# Side-chain chemistry at a nanobody interface with YedF

The site on the bacterial selenium metabolism protein YedF posed a mixed chemical problem: exposed aspartates lay beside hydrophobic and aromatic side chains. A binder had to cover the nonpolar surface without leaving the neighbouring charges buried and unpaired. All structures and binding outcomes described here came from computation, not measurement.

Target sequence: MSKKYDVVIKSTGMGSGEQELSDNLMKGFIHTLAQKEHLPEHIIFYGEGVKYTAKGSEALEDLKELELRGVKILSCGICVDYYDLTDYLKVGGLTTMSEVIDILSNSELVVEP

Starting nanobody: EVQLVESGGGLVQPGGSLRLSCAASGFIFALSYMSWVRQAPGKGLEWIGTIRMKGTADYNPSLKSLVTISRDNSKNTLYLQMNSLRAEDTATYYCAAEVRREYFDGGPSEIYWGQGTTVTVSS

Predicted complex (target, then binder):
């Protein structure tokens, strides 16, 4: 009885308050997710969250593992461009607003850590 | 409807300065790359520079010391500052917008042009 679900990561931090804590919690979320048996169909990154899919991210190994296990890793192209990361995307691919709307509006469950 | 309206052109003496404006509407200005291009009488188009969403600009190397491009995203306005103007800077100056078809997609944009504003550098 496992629900299909999708994950949205829209910032570097999980929660608000102390940036160091919230950023490390998000890294912990991604690391723990990579260990789970029941995986999301998509992980969608936008806003500052796109930093996780780019060169230098401490989450790259975990995200690559998730991708190898069939999770579609999608990043906001204009967000990547905004942060000057266009040539540095290291996992997954770019998406469109139209695709994101379709994924989210048809999702059985959307998880936002 | 995408609209770009340049203003600030006119007659200026050699050595003078001029600031051109481009008022934008009909798209999300803050998410678009903006450019200035000029065309001297009887000549082809000459790219001046392109400014990114965060305000970093790339310039035509031959014009870099003469011009500064800036933008005010809160006013949907693009600017061109020109200094030490010479007769060869006489041209019609156009602003152009690279308007994205998909806001998340890093792929192709459509290019829209203004009508231009004429700058004449003469004694």
């Amino acid at each position: 009885m496992s629900k299909k679900y999708d994950v949205v990561i829209k910032s570097t931090g999980m929660g608000s308050g102390e940036q160091e804590l919230s950023d490390n919690l998000m890294k912990g979320f991604i690391h723990t997710l990579a260990q789970k048996e029941h995986l999301p169909e998509h992980i969608i990154f936008y806003g500052e969250g796109v930093k996780y899919t780019a060169k230098g991210s401490e989450a790259l190994e975990d995200l690559k593992e998730l991708e190898l296990r069939g999770v579609k890793i999608l990043s906001c192209g204009i967000c990547v461009d905004y942060y000057d990361l266009t040539d540095y995307l290291k996992v997954g691919g770019l998406t469109t607003m139209s695709e994101v709307i379709d994924i989210l509006s048809n999702s059985e469950l959307v998880v936002e850590p | 409807e995408v609209q770009l309206v340049e203003s600030g052109g006119g007659l200026v003496q050699p050595g003078g300065s001029l600031r051109l404006s481009c008022a934008a509407s009909g798209f999300i200005f803050a998410l678009s790359y903006m450019s200035w291009v000029r065309q001297a009488p009887g000549k082809g188009l000459e790219w001046i520079g392109t400014i990114r969403m965060k305000g970093t600009a790339d310039y035509n190397p031959s014009l870099k010391s003469l011009v500064t491009i800036s933008r005010d995203n809160s006013k949907n306005t693009l600017y061109l500052q020109m200094n030490s103007l010479r007769a060869e800077d006489t041209a019609t100056y156009y602003c152009a917008a690279e308007v994205r078809r998909e806001y998340f997609d890093g792929g192709p944009s459509e290019i829209y042009w203004g009508q231009g504003t004429t700058v004449t550098v003469s004694s």

In the starting model, the binder's CDR1 loop placed L31 against target I78 and hydrogen-bonded to target D81 through Y33. In CDR2, R52 formed a salt bridge with target D84, M53 lay against target I78, D81 and Y82, and K54 also touched Y82. In CDR3, R100 paired with target D81 and touched I78, while E102 and D105 rested on target T96. Binder F104 sat among target Y46, C76, T95, T96, M97 and V100, with backbone hydrogen bonds to G77 and I78.

Each candidate was built from the incumbent, the best design so far, and compared with it. Swaps were carried forward only when a candidate became the incumbent.

## CDR2 and CDR3 beside target Y82 and T96

The K54F/D105F candidate ranked worse than the starting design. Phenyl rings replaced the charged side chains that had touched target Y82 and T96, and the binder could no longer be placed reliably. Neither swap could be blamed individually.

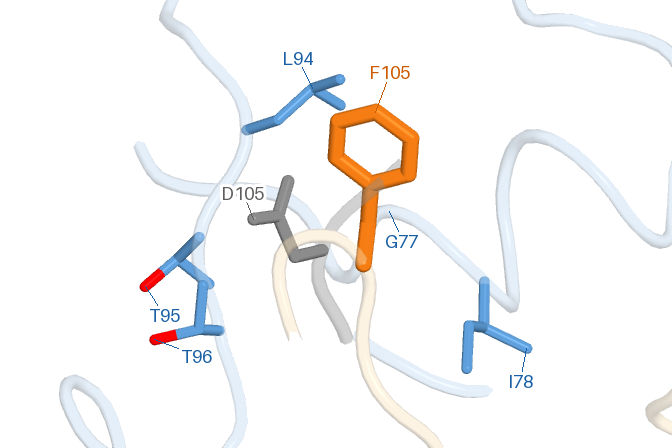
D105F is shown near target G77, I78 and L94 to T96, with the old side chain gray, the new one orange and target residues blue. Each close-up shows one of several predicted models, with close polar atoms joined by dashes; the text follows the consensus of the predictions, so the two can differ.

The K54R/E102D candidate ranked better and became the incumbent. Binder R54 kept the contact with target Y82, while D102 stayed on target T96, added M97 and hydrogen-bonded to the backbone of M97 and S98. The shorter acid may have positioned its carboxylate better for those bonds, although the arginine could also have contributed.

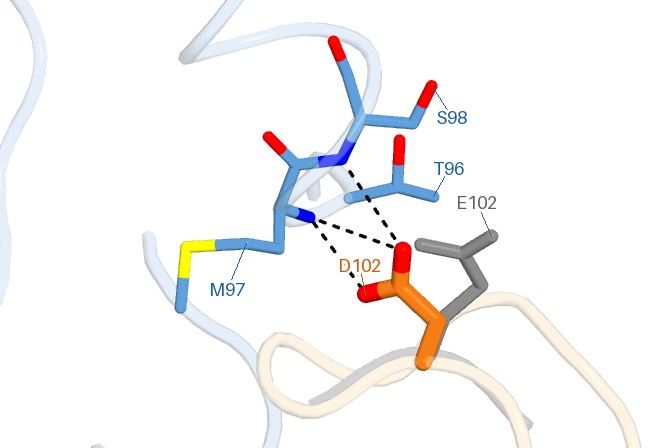
E102D is shown with target T96, M97 and S98.

## CDR1 and CDR3 around target I78 and D81

With L31V, the modelled interaction got weaker. Valine still touched target I78, as leucine had, but binder M53 lost its contact with that residue. The shorter side chain may have supported this hydrophobic cluster less well.

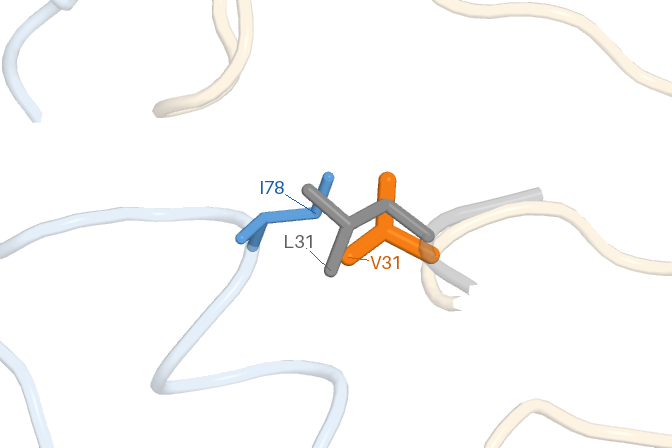
L31V is shown with target I78.

Y33I/D102K was superior by the score and became the incumbent. Binder I33 gave up the tyrosine's contacts with target D81, and K102 only grazed target T96, losing the aspartate's hydrogen bonds. The pose shifted: binder R52 gained a salt bridge to target D81 and a hydrogen bond to its backbone, and binder Y103 reached target G77. Meanwhile, binder M53 left target I78, and F104 left target Y46 and C76. The new arrangement apparently outweighed these losses, though the roles of the two swaps were not separated.

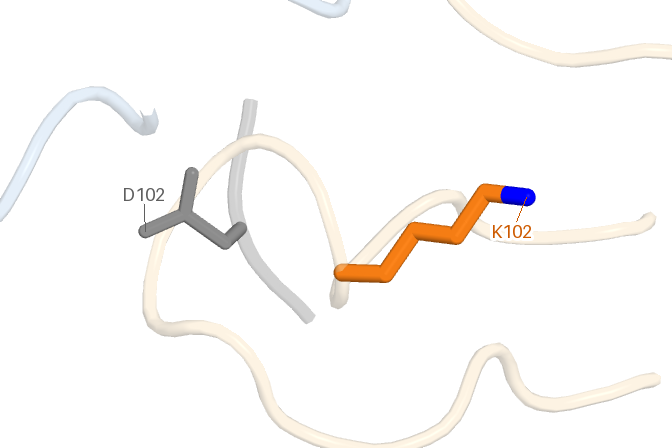
D102K is shown with the old binder laid onto the new pose and no target residue close enough to draw.

## CDR3 and the target backbone at M97

R54L/F104K ranked far worse. Binder R54 had touched target Y82, and F104 had lain against target M97 with a backbone hydrogen bond to S98. The candidate adopted a different pose, with L54 on target I78 and K104 just brushing target G92. Placing a charge at a nonpolar contact was a plausible cause, but so was removing the arginine.

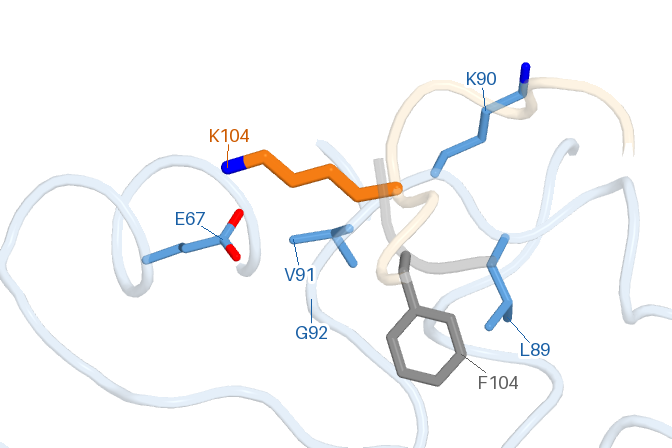
F104K is shown near target E67 and L89 to G92, with the old binder laid onto the new pose.

The predicted effect of V99T was positive, and this candidate became the incumbent. Neither valine nor the similarly shaped but polar threonine made lasting contact with the target, yet binder F104 gained a backbone hydrogen bond with target M97. The benefit was probably indirect, through the conformation of CDR3.

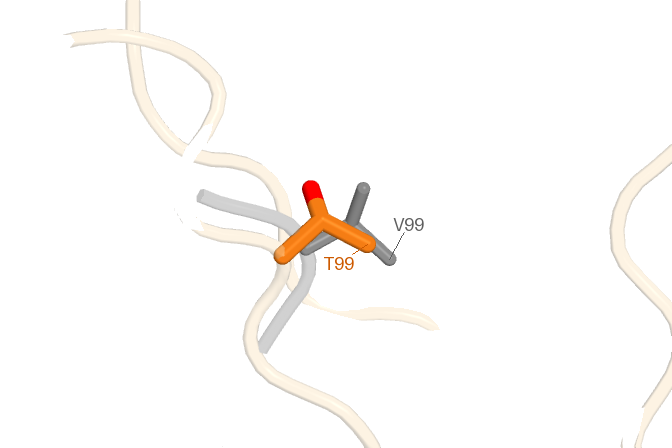
V99T is shown with no target residue close enough to draw.

Y103H made the modelled interaction far weaker. The tyrosine had covered target G77, I78 and D81 and shared a backbone hydrogen bond with M97, whereas histidine held no stable contact. As the pose shifted, binder R52 lost its bonds to target D81 and F104 lost its bond to target M97. New contacts from binder R100 to target G77 and from binder D105 to the M97 backbone did not compensate. The smaller, more polar ring seemed unable to anchor the loop.

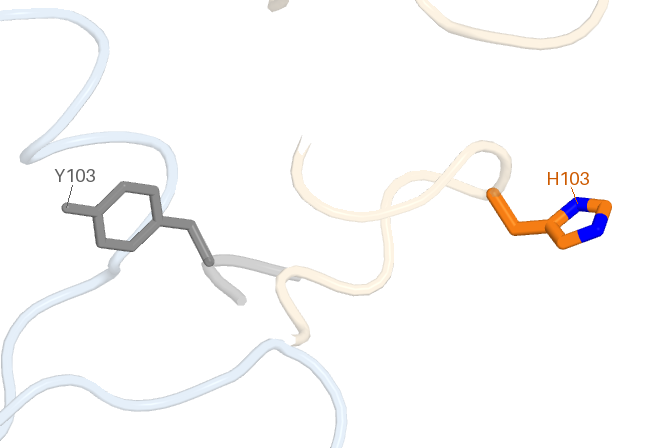
Y103H is shown with the old binder laid onto the new pose and no target residue within drawing range.

R100K/Y103F was inferior by the score. Binder K100 retained the contact with target I78 and the salt bridge to D81, and F103 reproduced the tyrosine's contacts. The contacts therefore did not explain the decline.

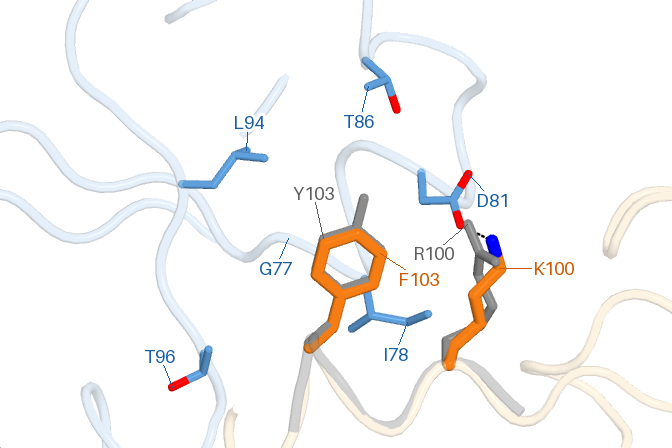
R100K and Y103F are shown with target G77, I78, D81, T86, L94 and T96.

Y103Q had a large negative predicted effect. In place of the tyrosine's packing and backbone bond, glutamine merely skimmed target I78. Binder R52 also lost its salt bridge to target D81, and R100 came away from target I78, suggesting that a broad ring at position 103 helped hold other contacts in place.

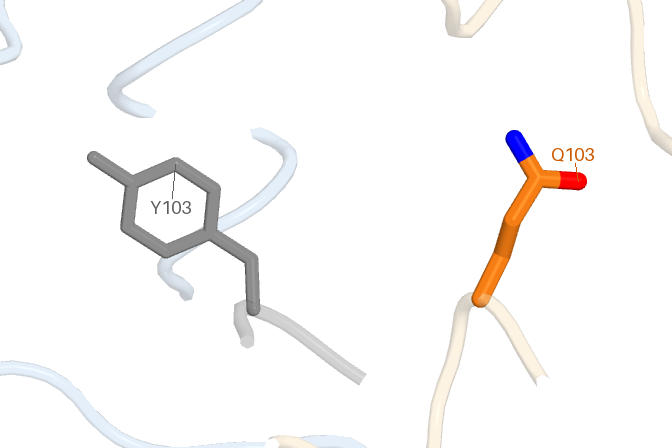
Y103Q is shown with the old binder overlaid on the new pose and no target residue near enough to include.

F104H ranked far worse. Phenylalanine had rested against target I78 and M97 while its backbone bonded to M97 and S98; with histidine, no dependable pose emerged. The polar imidazole was probably a poor match for those hydrophobic side chains.

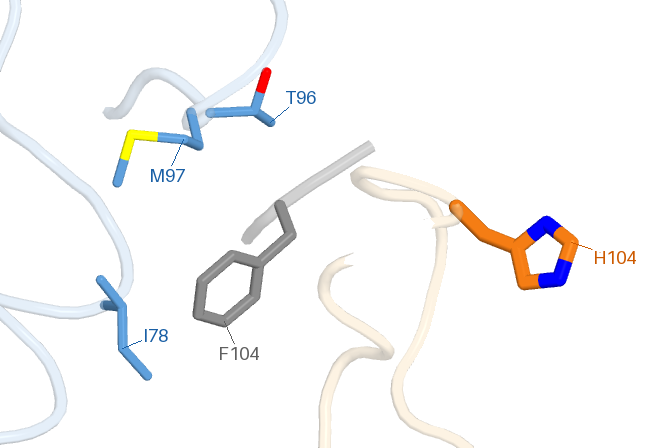
F104H is shown with target I78, T96 and M97, with the variant laid onto the earlier design's pose.

## The target aspartates and the adjoining nonpolar surface

With R52H, the modelled interaction got weaker. Histidine kept the hydrogen bond to the backbone of target D81 and touched Y82, but offered only hydrogen bonds where arginine had formed salt bridges with D81 and D84. Binder M53 regained target I78, and R54 bonded to target D84 and the Y82 backbone. These gains apparently could not offset placing a mostly neutral side chain between two acids.

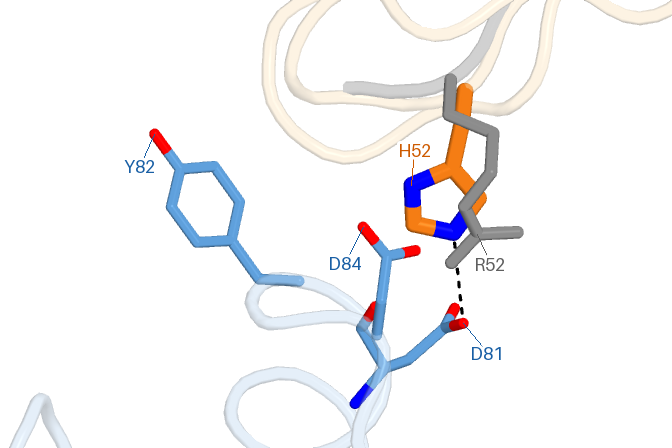
R52H is shown with target D81, Y82 and D84.

The predicted effect of Y103W/F104V was negative. Tryptophan preserved the tyrosine's contacts and added target L94. Valine kept the backbone bonds to target M97 and S98 but lost the phenylalanine's packing against I78 and M97, and binder R100 also left I78. Thinner hydrophobic coverage was a likely cause, although neither swap was tested alone.

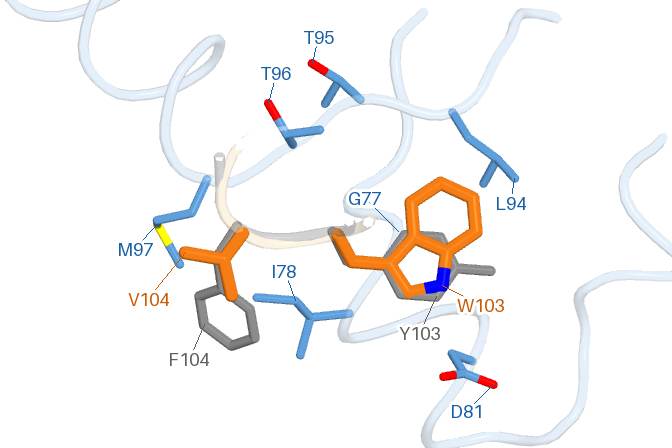
Y103W and F104V are shown with target G77, I78, D81 and L94 to M97.

L31K was far inferior by the score. Leucine had spanned target I78 and Y82, whereas the lysine candidate could not be placed with confidence. Together with L31V, this suggested that the position needed both nonpolar character and sufficient reach.

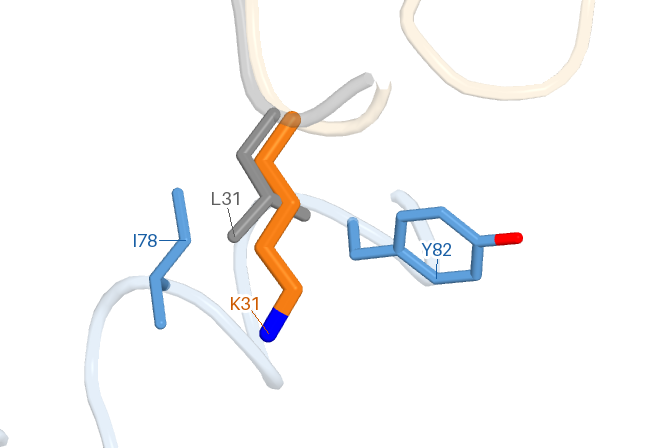
L31K is shown with target I78 and Y82, with the variant laid onto the earlier design's pose.

A30R/Y103D ranked far worse. Binder A30 had only brushed target Y82, while Y103 had covered target G77, I78 and D81; neither replacement held a stable contact. In the shifted pose, binder R52 lost its bonds to target D81 and F104 its bond to target M97, although binder D105 gained bonds to the backbone of M97 and S98. The resemblance to Y103H pointed to the missing tyrosine, without excluding a cost from A30R.

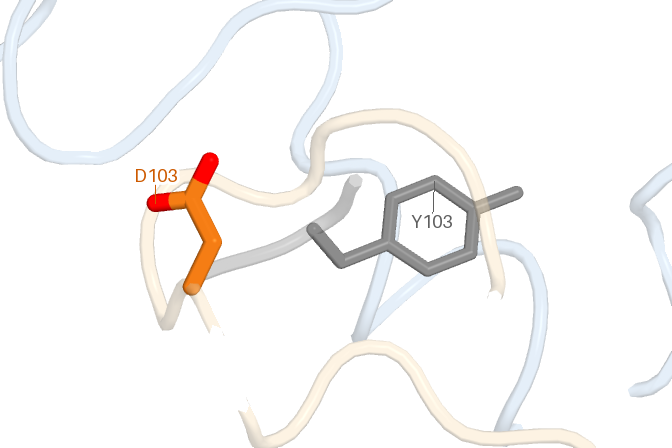
Y103D is shown with the old binder laid onto the new pose and no target residue close enough to draw.

## The loops around target Y82, D84 and T96

M53N made the modelled interaction far weaker. Methionine had lain across target D81 and Y82, but asparagine reached only Y82, and binder R100 lost target I78. A short polar amide probably filled this space less well than a long, flexible nonpolar chain.

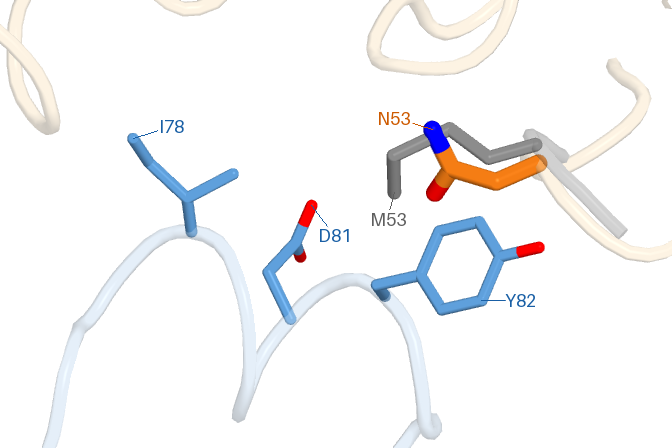
M53N is shown with target I78, D81 and Y82.

T56S/G106S had a large negative predicted effect. The local changes were small: binder position 56 gained a glancing contact with target D84, and position 106 lost one with target T96. However, binder R52 lost its salt bridges to target D81 and D84 and its bond to the D81 backbone, while binder Y103 gained a hydrogen bond to D81. Either swap may have altered loop geometry enough to disengage the arginine.

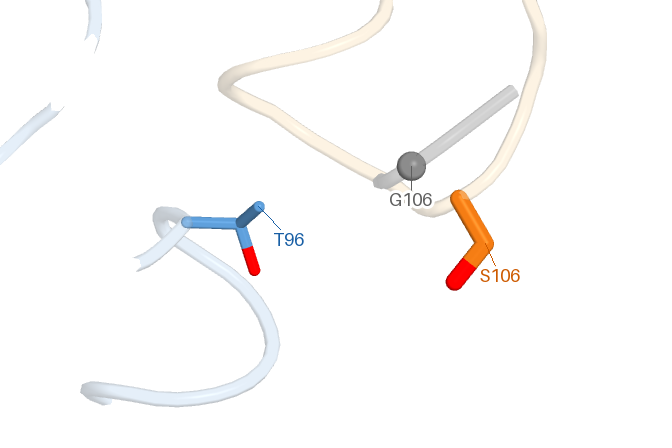
G106S is shown with target T96.

## The assembled interface

The best design overall carried Y33I/K54R/V99T/E102K, with position 102 having passed through aspartate. It ranked far better than the start, and its interface was predicted with moderate confidence.

Final nanobody: EVQLVESGGGLVQPGGSLRLSCAASGFIFALSIMSWVRQAPGKGLEWIGTIRMRGTADYNPSLKSLVTISRDNSKNTLYLQMNSLRAEDTATYYCAAETRRKYFDGGPSEIYWGQGTTVTVSS

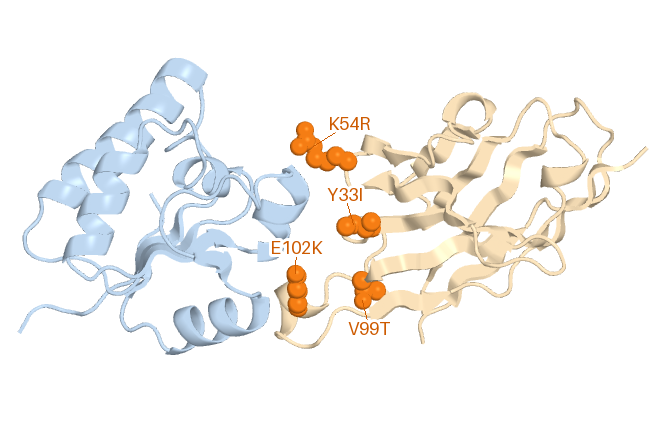
The whole final complex is shown with the target pale blue, the binder pale orange and side chains that differ from the start as orange spheres.

The predictions favored a binder that met the target's acids with positive charge: R52 against target D81 and D84, and R100 against D81. They also favored substantial nonpolar side chains alongside, with binder L31 on target I78 and Y82 and binder M53 across D81 and Y82. Binder R54 lay against target Y82 and Y83, though its own contribution was never isolated. In CDR3, the preference was for tyrosine at 103 over target G77, I78 and D81 and phenylalanine at 104 against I78 and M97, with the loop backbone bonded to target M97 and S98 and threonine at 99 apparently helping indirectly.

The predictions argued against smaller polar or charged replacements at binder positions 103 and 104, a shorter or charged residue at 31, a short amide at 53 and loss of the charge at 52. They also favored leaving the T56 and G106 pair intact, since even conservative swaps at the margin could undo the modelled salt bridges.